# How a nanobody sits on Chlorobiaceae carboxylesterase 2

The starting design was a 126-residue nanobody (VHH) that met carboxylesterase 2 from Chlorobiaceae with all three CDRs and part of its framework. All structures and binding outcomes here are computed predictions, and none comes from an assay.

Target: MPRNNTMQLTYLDRPSSSPATPAQLLILLHGYGSNERDLYQIGPYVSDRHRIISVRAPLVLEREMYAWFPLAFTPEGIRVDREEAARARVLLCDFLREITRTHLPEGGKPWLMGFSQGAVMSYLAALNEPGLVSGVIALSGQLPDNAEELNLQHDHFRKLPFLVMHGTYDDVLPVGNGTQAREWLSGNIEDITYHQYGMGHEIIPEQLDQIREWLARKS

Starting nanobody: QVQLVESGGALVQPGGSLRLSCAASGFTSSISEMRWYRQAPGKEREWVAAIFYDDGEKTYEDSVKGRFTISRDDARNTVYLQMNSLKPEDTAVYYCAAKLGIVLRDPVGGGLGLHWGQGTQVTVSS

Here is the predicted structure of the unmutated complex.
Amino acid sequence: MPRNNTMQLTYLDRPSSSPATPAQLLILLHGYGSNERDLYQIGPYVSDRHRIISVRAPLVLEREMYAWFPLAFTPEGIRVDREEAARARVLLCDFLREITRTHLPEGGKPWLMGFSQGAVMSYLAALNEPGLVSGVIALSGQLPDNAEELNLQHDHFRKLPFLVMHGTYDDVLPVGNGTQAREWLSGNIEDITYHQYGMGHEIIPEQLDQIREWLARKS
Amino acid sequence: QVQLVESGGALVQPGGSLRLSCAASGFTSSISEMRWYRQAPGKEREWVAAIFYDDGEKTYEDSVKGRFTISRDDARNTVYLQMNSLKPEDTAVYYCAAKLGIVLRDPVGGGLGLHWGQGTQVTVSS
């Protein structure tokens, strides 16, 4: 499967099977220790109209295993270095500007869909540069605990639609992370959609149908 | 119950060949990728080869490229590692590992989201 290496980040590119007019772009962000293939394969199930860009995270943990930022495992849980996450967010936002310039020359902004650590990246991008994206699909993720501090462009951020989905049996990021994101977003944006599923830290087929319907309504 | 079982490890002479098998069972989600790793005495475990189930792409660590071939048999839910031109440096316990395609379990909940087999010993000695 050929990769594109001409930008700051490596990615897979799938042209839409039923192109929208004007063009639309969906950016897929994988989780810790994953790669650009994992979400790429679900792209056709969530949209026929968006061009799909599945991005490889910049840190190499091992061949074919990548991360946006490192994780520390402690007795209190998983800790995130905010400086590393911010550096990753800068790389992602620079990439979003370039991919938008390349594929949306007539205007428009990409949609983000992130899983786990990729959902965290989606929140960070939207909070820091809400003018860069059309909306966010956050799957089994966690809202940054400094979201209030990061939301400096509130008038732009509040207009972004969010779809948030979480598993009730998630043993990696407990469902409370999903409900906390819903609660904060409900006070800070106009358009929040939230679903829970009887699943663990995963994506199941029922979610794909609901994502497809949501994207069709909002795009 | 998810299970990966390696077999085929043996003692072989330098220049010899060996085929390892990894039989997968109990997976409720589709496998997206199968990998072979090896761990030599006193060394860290290293990646050897992978096969991606979406397009059949195969990738290899540089020192085995041209000598080792990964392949799969979907009917038997089994992945193979054909090892030719074996060298003493190939001596190791060989492990297979599976990554699921729709279940995007990241390693936050466990070792890089891989399901591991128990290993099979390959010894290359004169």
């Amino acid at each position: 499967m050929p990769r594109n290496n001409t930008m700051q980040l490596t990615y897979l590119d799938r042209p839409s099977s039923s192109p929208a007019t004007p063009a639309q772009l969906l950016i897929l962000l994988h989780g810790y220790g994953s790669n650009e293939r994992d979400l790429y394969q679900i792209g056709p199930y969530v949209s026929d109209r968006h061009r799909i860009i599945s991005v490889r995270a910049p840190l190499v943990l091992e061949r074919e295993m990548y991360a946006w930022f490192p994780l520390a495992f402690t007795p209190e849980g998983i800790r995130v270095d905010r400086e590393e996450a911010a550096r990753a967010r800068v790389l992602l936002c620079d990439f979003l500007r370039e991919i938008t310039r390349t594929h949306l020359p007539e205007g428009g902004k990409p949609w983000l869909m992130g899983f786990s650590q990729g959902a965290v990246m989606s929140y960070l991008a939207a909070l820091n540069e809400p003018g860069l994206v059309s909306g966010v699909i956050a799957l089994s993720g966690q809202l940054p605990d400094n979201a209030e501090e990061l939301n400096l462009q509130h008038d732009h951020f509040r207009k972004l639609p969010f779809l948030v989905m979480h598993g009730t049996y998630d043993d990696v990021l407990p469902v409370g992370n999903g409900t906390q994101a819903r609660e904060w977003l409900s006070g800070n944006i106009e358009d929040i959609t939230y679903h829970q599923y009887g699943m663990g830290h995963e994506i199941i087929p029922e979610q794909l149908d609901q994502i497809r319907e949501w994207l069709a309504r909002k795009s | 119950q998810v299970q990966l079982v390696e077999s085929g490890g043996a003692l072989v002479q330098p220049g010899g060949s060996l085929r390892l098998s990894c039989a997968a069972s109990g997976f409720t989600s589709s496998i997206s990728e199968m990998r072979w790793y090896r761990q030599a005495p006193g060394k860290e475990r290293e990646w050897v080869a992978a096969i991606f189930y979406d397009d059949g792409e195969k990738t290899y660590e540089d020192s085995v490229k041209g000598r080792f071939t990964i392949s799969r048999d979907d009917a038997r839910n089994t992945v193979y590692l054909q090892m030719n031109s074996l060298k003493p440096e190939d001596t190791a316990v060989y492990y297979c590992a599976a990554k699921l395609g729709i279940v995007l379990r990241d390693p936050v909940g466990g070792g890089l989201g891989l399901h591991w087999g128990q290993g099979t010993q390959v010894t290359v000695s004169s």

Numbering is sequential along each chain, with no antibody scheme. The nanobody's Arg35 in CDR1 and framework Tyr37 held target Glu62. In CDR2, Asp54, Asp55 and Glu57 formed salt bridges with target Arg37, while CDR3 reached the enzyme's Tyr32, Ser34, Asp38, Met65 and Glu202.

## CDR3 and the acidic CDR2 loop

Round 1 introduced I102T/G109V into CDR3. Ile102 had only grazed target Ile203, and Gly109 had no steady partner. Predicted affinity rose, and this variant became the parent for further mutations. In a shifted pose, Thr102 hydrogen-bonded to target Asp38, packed against the enzyme's Phe115, Glu202 and Ile203, and paired backbones with that isoleucine. Val109 found no lasting contact, so the threonine is the likelier contributor, though it was not tested alone.

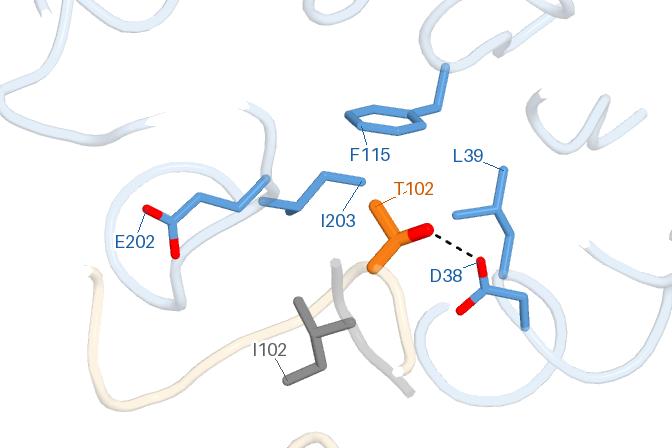
I102T, with the old binder laid onto the new pose, the old side chain gray, the new one orange, and target Asp38, Leu39, Phe115, Glu202 and Ile203 blue. Throughout, dashed lines are the polar contacts of just the one model drawn; a bond that most other predictions lack is treated as absent in the text.

Round 2, D55L/E57D, changed two CDR2 partners of target Arg37. The pair was computed to be unfavorable and was dropped. The variant could not be placed reliably, but leucine removes a charge and aspartate has a shorter reach, and either might loosen the hold on the arginine.

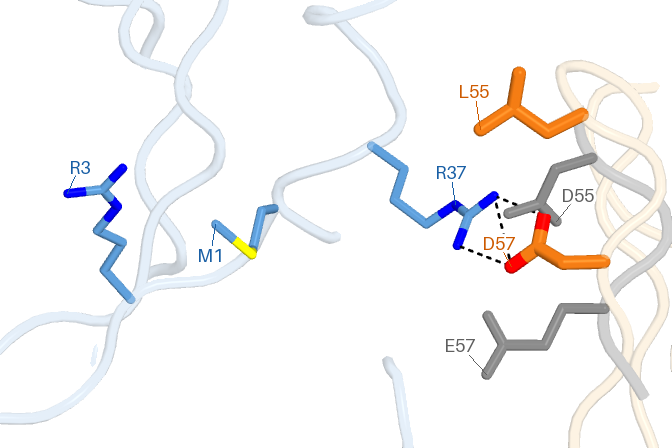
D55L/E57D beside target Met1, Arg3 and Arg37.

## CDR3 along target Ile203

In round 3, V103D/P107N replaced a valine resting on target Ile42 and Ile203 and a proline brushing target Glu202. Predicted affinity fell sharply. No dependable pose emerged, though a carboxylate between two isoleucines would plausibly be costly to desolvate.

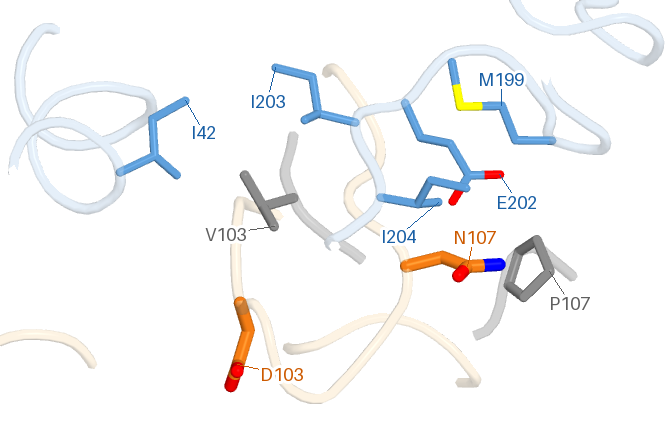
V103D/P107N laid onto the parent's pose, with target Ile42, Met199, Glu202, Ile203 and Ile204.

Round 4 tried T102H/P107R on the same parent, changing that proline and the threonine bonded to target Asp38. This was computed to be strongly unfavorable. The binding mode was uncertain, and histidine may have been too bulky for the threonine's niche.

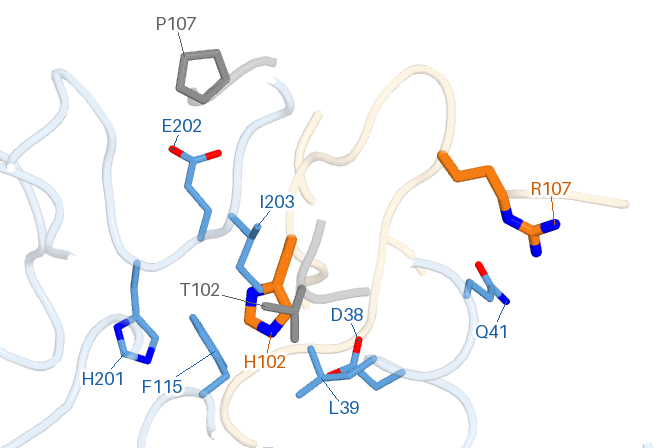
T102H/P107R near target Asp38, Leu39, Gln41, Phe115, His201, Glu202 and Ile203.

Round 5 made V103F/L104V. Val103 lay against target Ile42 and Ile203, while Leu104 touched target Glu202 and shared a backbone hydrogen bond with target Ile203. The mutations were computed to be favorable, and both were carried forward. Phe103 kept the valine's contacts and added the enzyme's Ile204, Pro205 and Leu208, while Val104 preserved the backbone bond. Fuller coverage of this hydrophobic patch probably helped, although the two mutations cannot be separated.

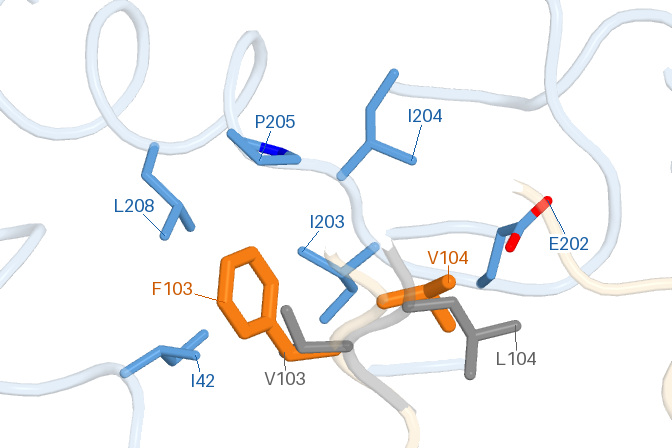
V103F/L104V against target Ile42, Glu202, Ile203, Ile204, Pro205 and Leu208.

In round 6, T102W/F103M altered both the partner of target Asp38 and the ring on that patch. There was a large fall in predicted affinity. The pose moved, with Trp102 lying on target Ile42, Pro205 and Leu208, Met103 scarcely reaching the enzyme, and Val104 losing its backbone bond. The indole seems to have taken over the patch and pulled the loop out of register.

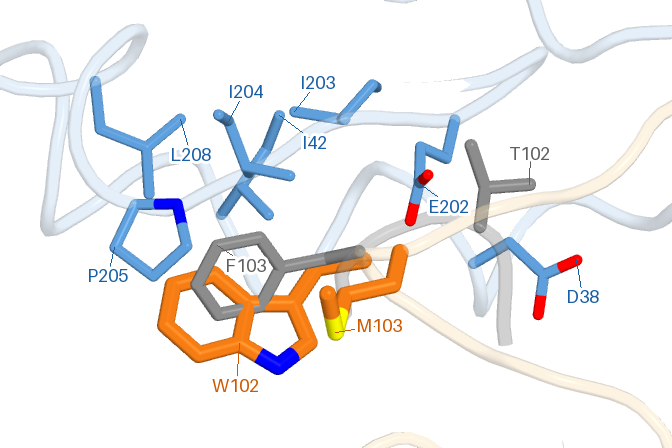
T102W/F103M with target Asp38, Ile42, Glu202, Ile203, Ile204, Pro205 and Leu208.

Round 7, T102W/R105Y, combined the same tryptophan with a mutation of Arg105, which had lightly touched target Tyr45 and Pro205. Predicted affinity again fell far below the parent's. No trustworthy pose resulted even with Phe103 retained, which casts suspicion on the tryptophan.

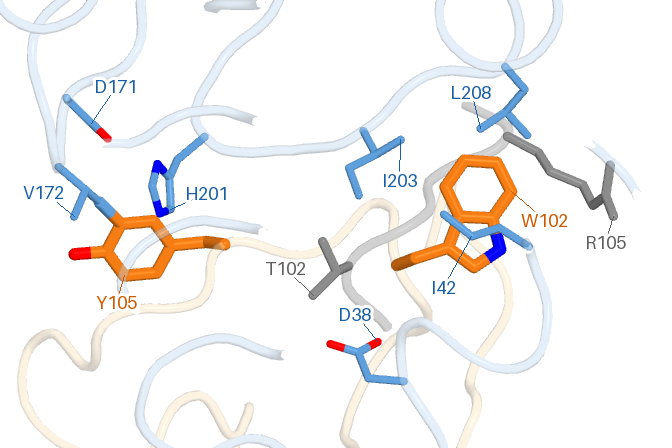
T102W/R105Y with target Asp38, Ile42, Asp171, Val172, His201, Ile203 and Leu208.

## Around target Arg37 and Asp38

Round 8 brought F52E/E57D to CDR2. Phe52 had leaned on target Arg37 and Glu64, and Glu57 had paired with that arginine. The result was computed to be highly unfavorable. With the geometry unresolved, one possible reason is that Glu52 gave up aromatic packing and put a like charge near target Glu64.

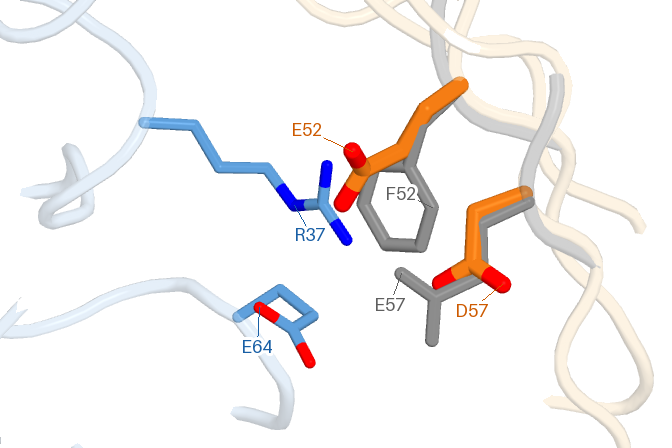
F52E/E57D laid onto the parent's pose, beside target Arg37 and Glu64.

Round 9 used E57Q/T102V, swapping partners of target Arg37 and Asp38 for residues of nearly the same shape. Predicted affinity fell steeply. No reliable contacts could be assigned, but glutamine lacks the charge and valine the hydroxyl, suggesting that shape alone was insufficient at one or both sites.

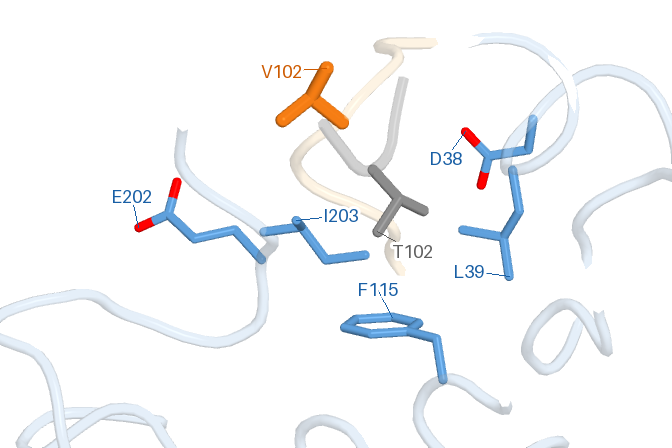
T102V laid onto the parent's pose, among target Asp38, Leu39, Phe115, Glu202 and Ile203.

D54T/F103R followed in round 10. Asp54 had engaged target Arg37 and Gln41, and Phe103 had covered the patch around target Ile204. This was computed to be very unfavorable, with no convincing pose. The loss of a salt bridge, a new charge on a nonpolar surface, or both could account for it.

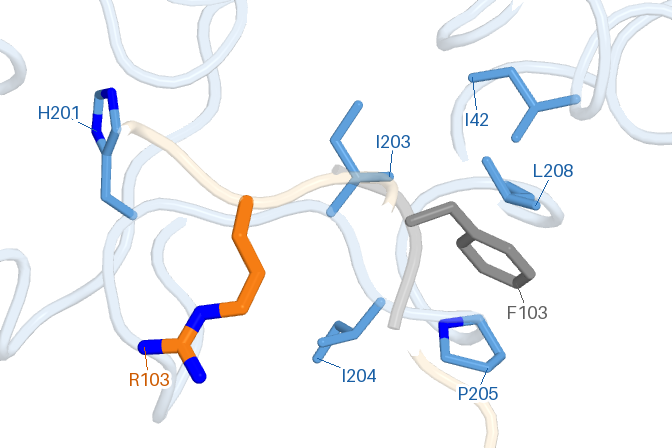
F103R laid onto the parent's pose, with target Ile42, His201, Ile203, Ile204, Pro205 and Leu208.

Round 11, D55Q/T102K, changed another acid paired with target Arg37, along with the threonine at target Asp38. Predicted affinity fell by a wide margin, and the placement was uncertain. Lysine might seem a natural partner for aspartate, but its length and charge probably suited the neighboring target Leu39 and Phe115 poorly.

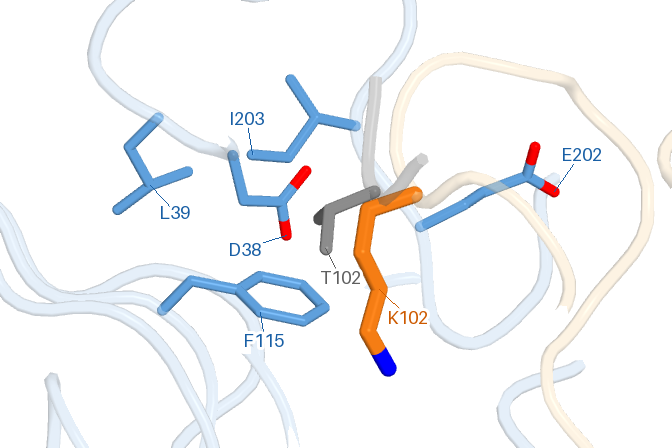
T102K among target Asp38, Leu39, Phe115, Glu202 and Ile203.

In round 12, T102V/F103V put valines at the positions facing target Asp38 and the hydrophobic patch. The pair was computed to be strongly unfavorable and gave no settled pose. Val103 had been compatible with docking in earlier parents, so the missing hydroxyl may have compounded the reduced packing.

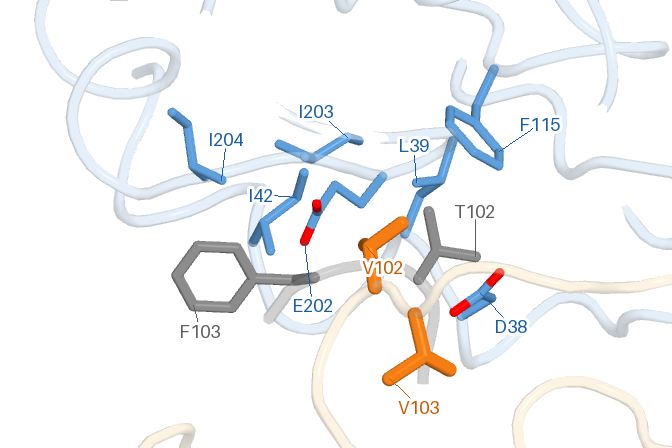
T102V/F103V near target Asp38, Leu39, Ile42, Phe115, Glu202, Ile203 and Ile204.

Round 13 tested T102K/L114H, replacing the same threonine and a CDR3 leucine that rested on target Met65. Predicted affinity fell heavily, again without a credible pose. A second such result with Lys102 points toward the lysine, though the more polar histidine may also have cost some packing.

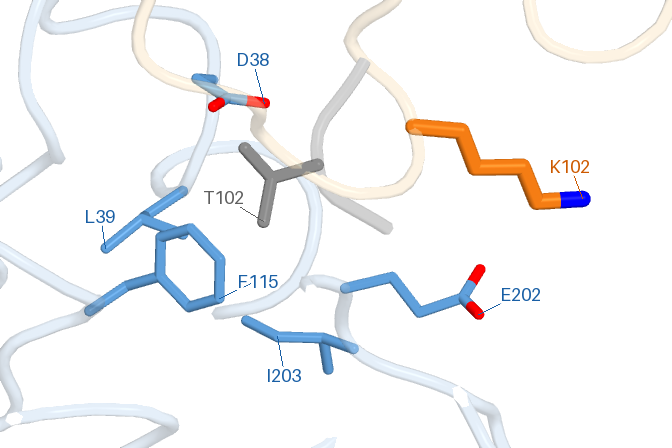
T102K laid onto the parent's pose, with target Asp38, Leu39, Phe115, Glu202 and Ile203.

Round 14 was E33S/F52E. Glu33 in CDR1 had hydrogen-bonded to target Asn35, and Phe52 had covered target Arg37 and Glu64. The combination was computed to be highly unfavorable. Its contacts remained uncertain, but the parallel with round 8 suggests that an acid is a poor substitute for this ring.

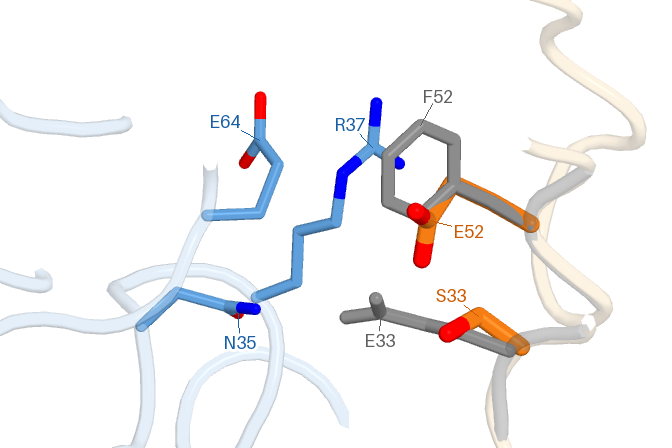
E33S/F52E laid onto the parent's pose, beside target Asn35, Arg37 and Glu64.

## The CDR3 flanks and the aromatic contacts

Round 15 applied G101N/V109G to the parent, still the round 5 design. Gly101 had just skimmed target Asp38, and Val109, now reverting to glycine, had no steady contact. Predicted affinity rose substantially, making this the new parent.

Asn101 hydrogen-bonded to target Gln41. The Gly109 backbone bonded to the enzyme's His201 and Glu202, and the Gly110 backbone also engaged that glutamate, while binder Glu33 lost its bond to target Asn35. Glycine's flexibility may have let the loop settle closer. It had made no such bonds in the starting design, so any benefit probably depended on the other loop mutations.

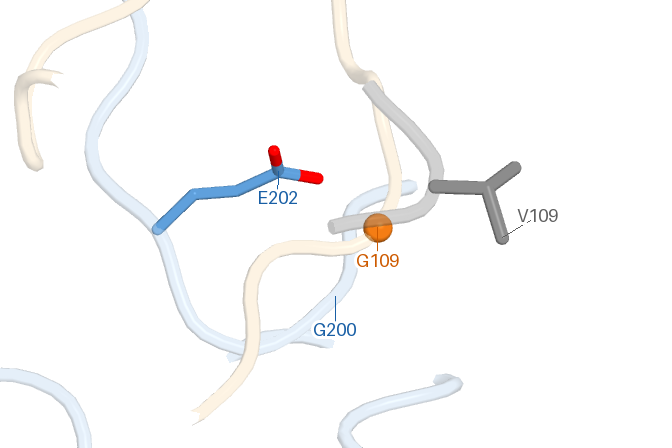
V109G beside target Gly200 and Glu202.

Round 16, F52I/F103Y, changed the ring on target Arg37 and Glu64 and the ring on the hydrophobic patch. It was computed to be unfavorable. Tyr103 kept all of the phenylalanine's partners, but Ile52 hardly reached target Arg37, and binder Asp55 and Glu57 lost their salt bridges to it. Phe52 may therefore help position the arginine for the acids.

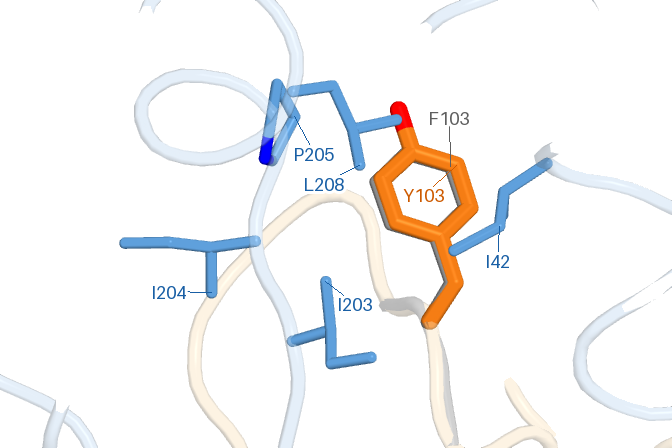
F103Y against target Ile42, Ile203, Ile204, Pro205 and Leu208.

## CDR1 at target Glu62

Round 17 introduced R35L/P107Q. Arg35 had formed a salt bridge with target Glu62, bonded to the backbone of target Arg63 and touched target Met65. Pro107 by then lay against the enzyme's Met199 and Ile204. Predicted affinity fell greatly, leaving no dependable pose. Leucine cannot make the arginine's polar bonds, and losing the proline may have loosened CDR3.

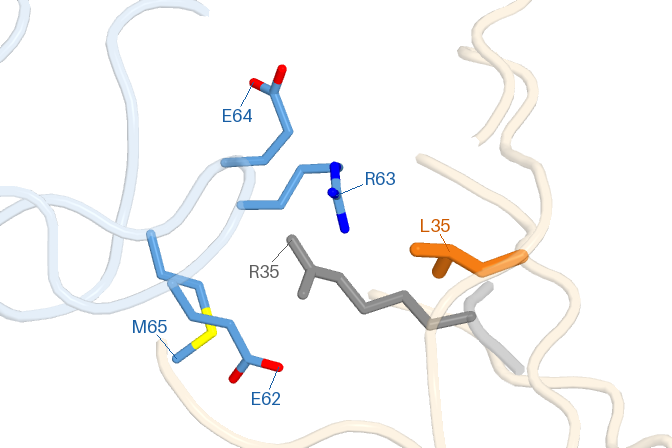
R35L with target Glu62, Arg63, Glu64 and Met65.

## The interface as a whole

The round 15 variant was the best design, with predicted affinity far above the start. Its net mutations were G101N/I102T/V103F/L104V.

Final nanobody: QVQLVESGGALVQPGGSLRLSCAASGFTSSISEMRWYRQAPGKEREWVAAIFYDDGEKTYEDSVKGRFTISRDDARNTVYLQMNSLKPEDTAVYYCAAKLNTFVRDPVGGGLGLHWGQGTQVTVSS

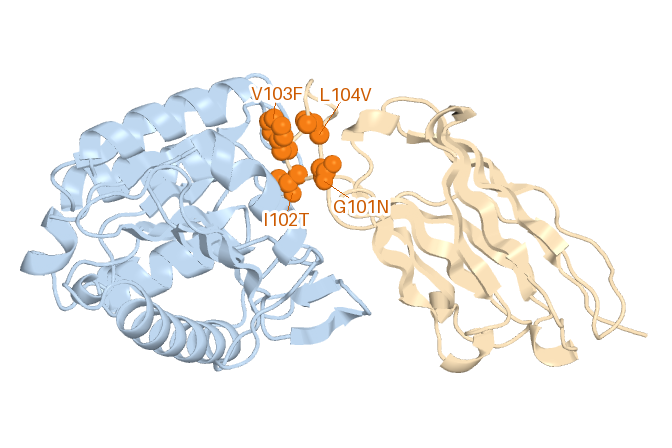
The final complex, with the target pale blue, the binder pale orange, and side chains that differ from the start as orange spheres.

Because mutations came in pairs, the preferences at single positions are inferences. In CDR3, the predictions favor a small hydroxyl-bearing residue, Thr102, at target Asp38 and an aromatic residue at 103 on the hydrophobic patch, with the backbones of 102 and 104 bonded to target Ile203. They also favor Asn101 at target Gln41 together with a flexible Gly109 near target Glu202.

Elsewhere, they favor surrounding target Arg37 with the binder's Phe52, Asp54, Asp55 and Glu57, keeping Arg35 opposite target Glu62, and retaining nonpolar Pro107 and Leu114. They argue against bulk, charge or loss of the hydroxyl at binder position 102, charge at 103, and removal of the ring or acids from CDR2.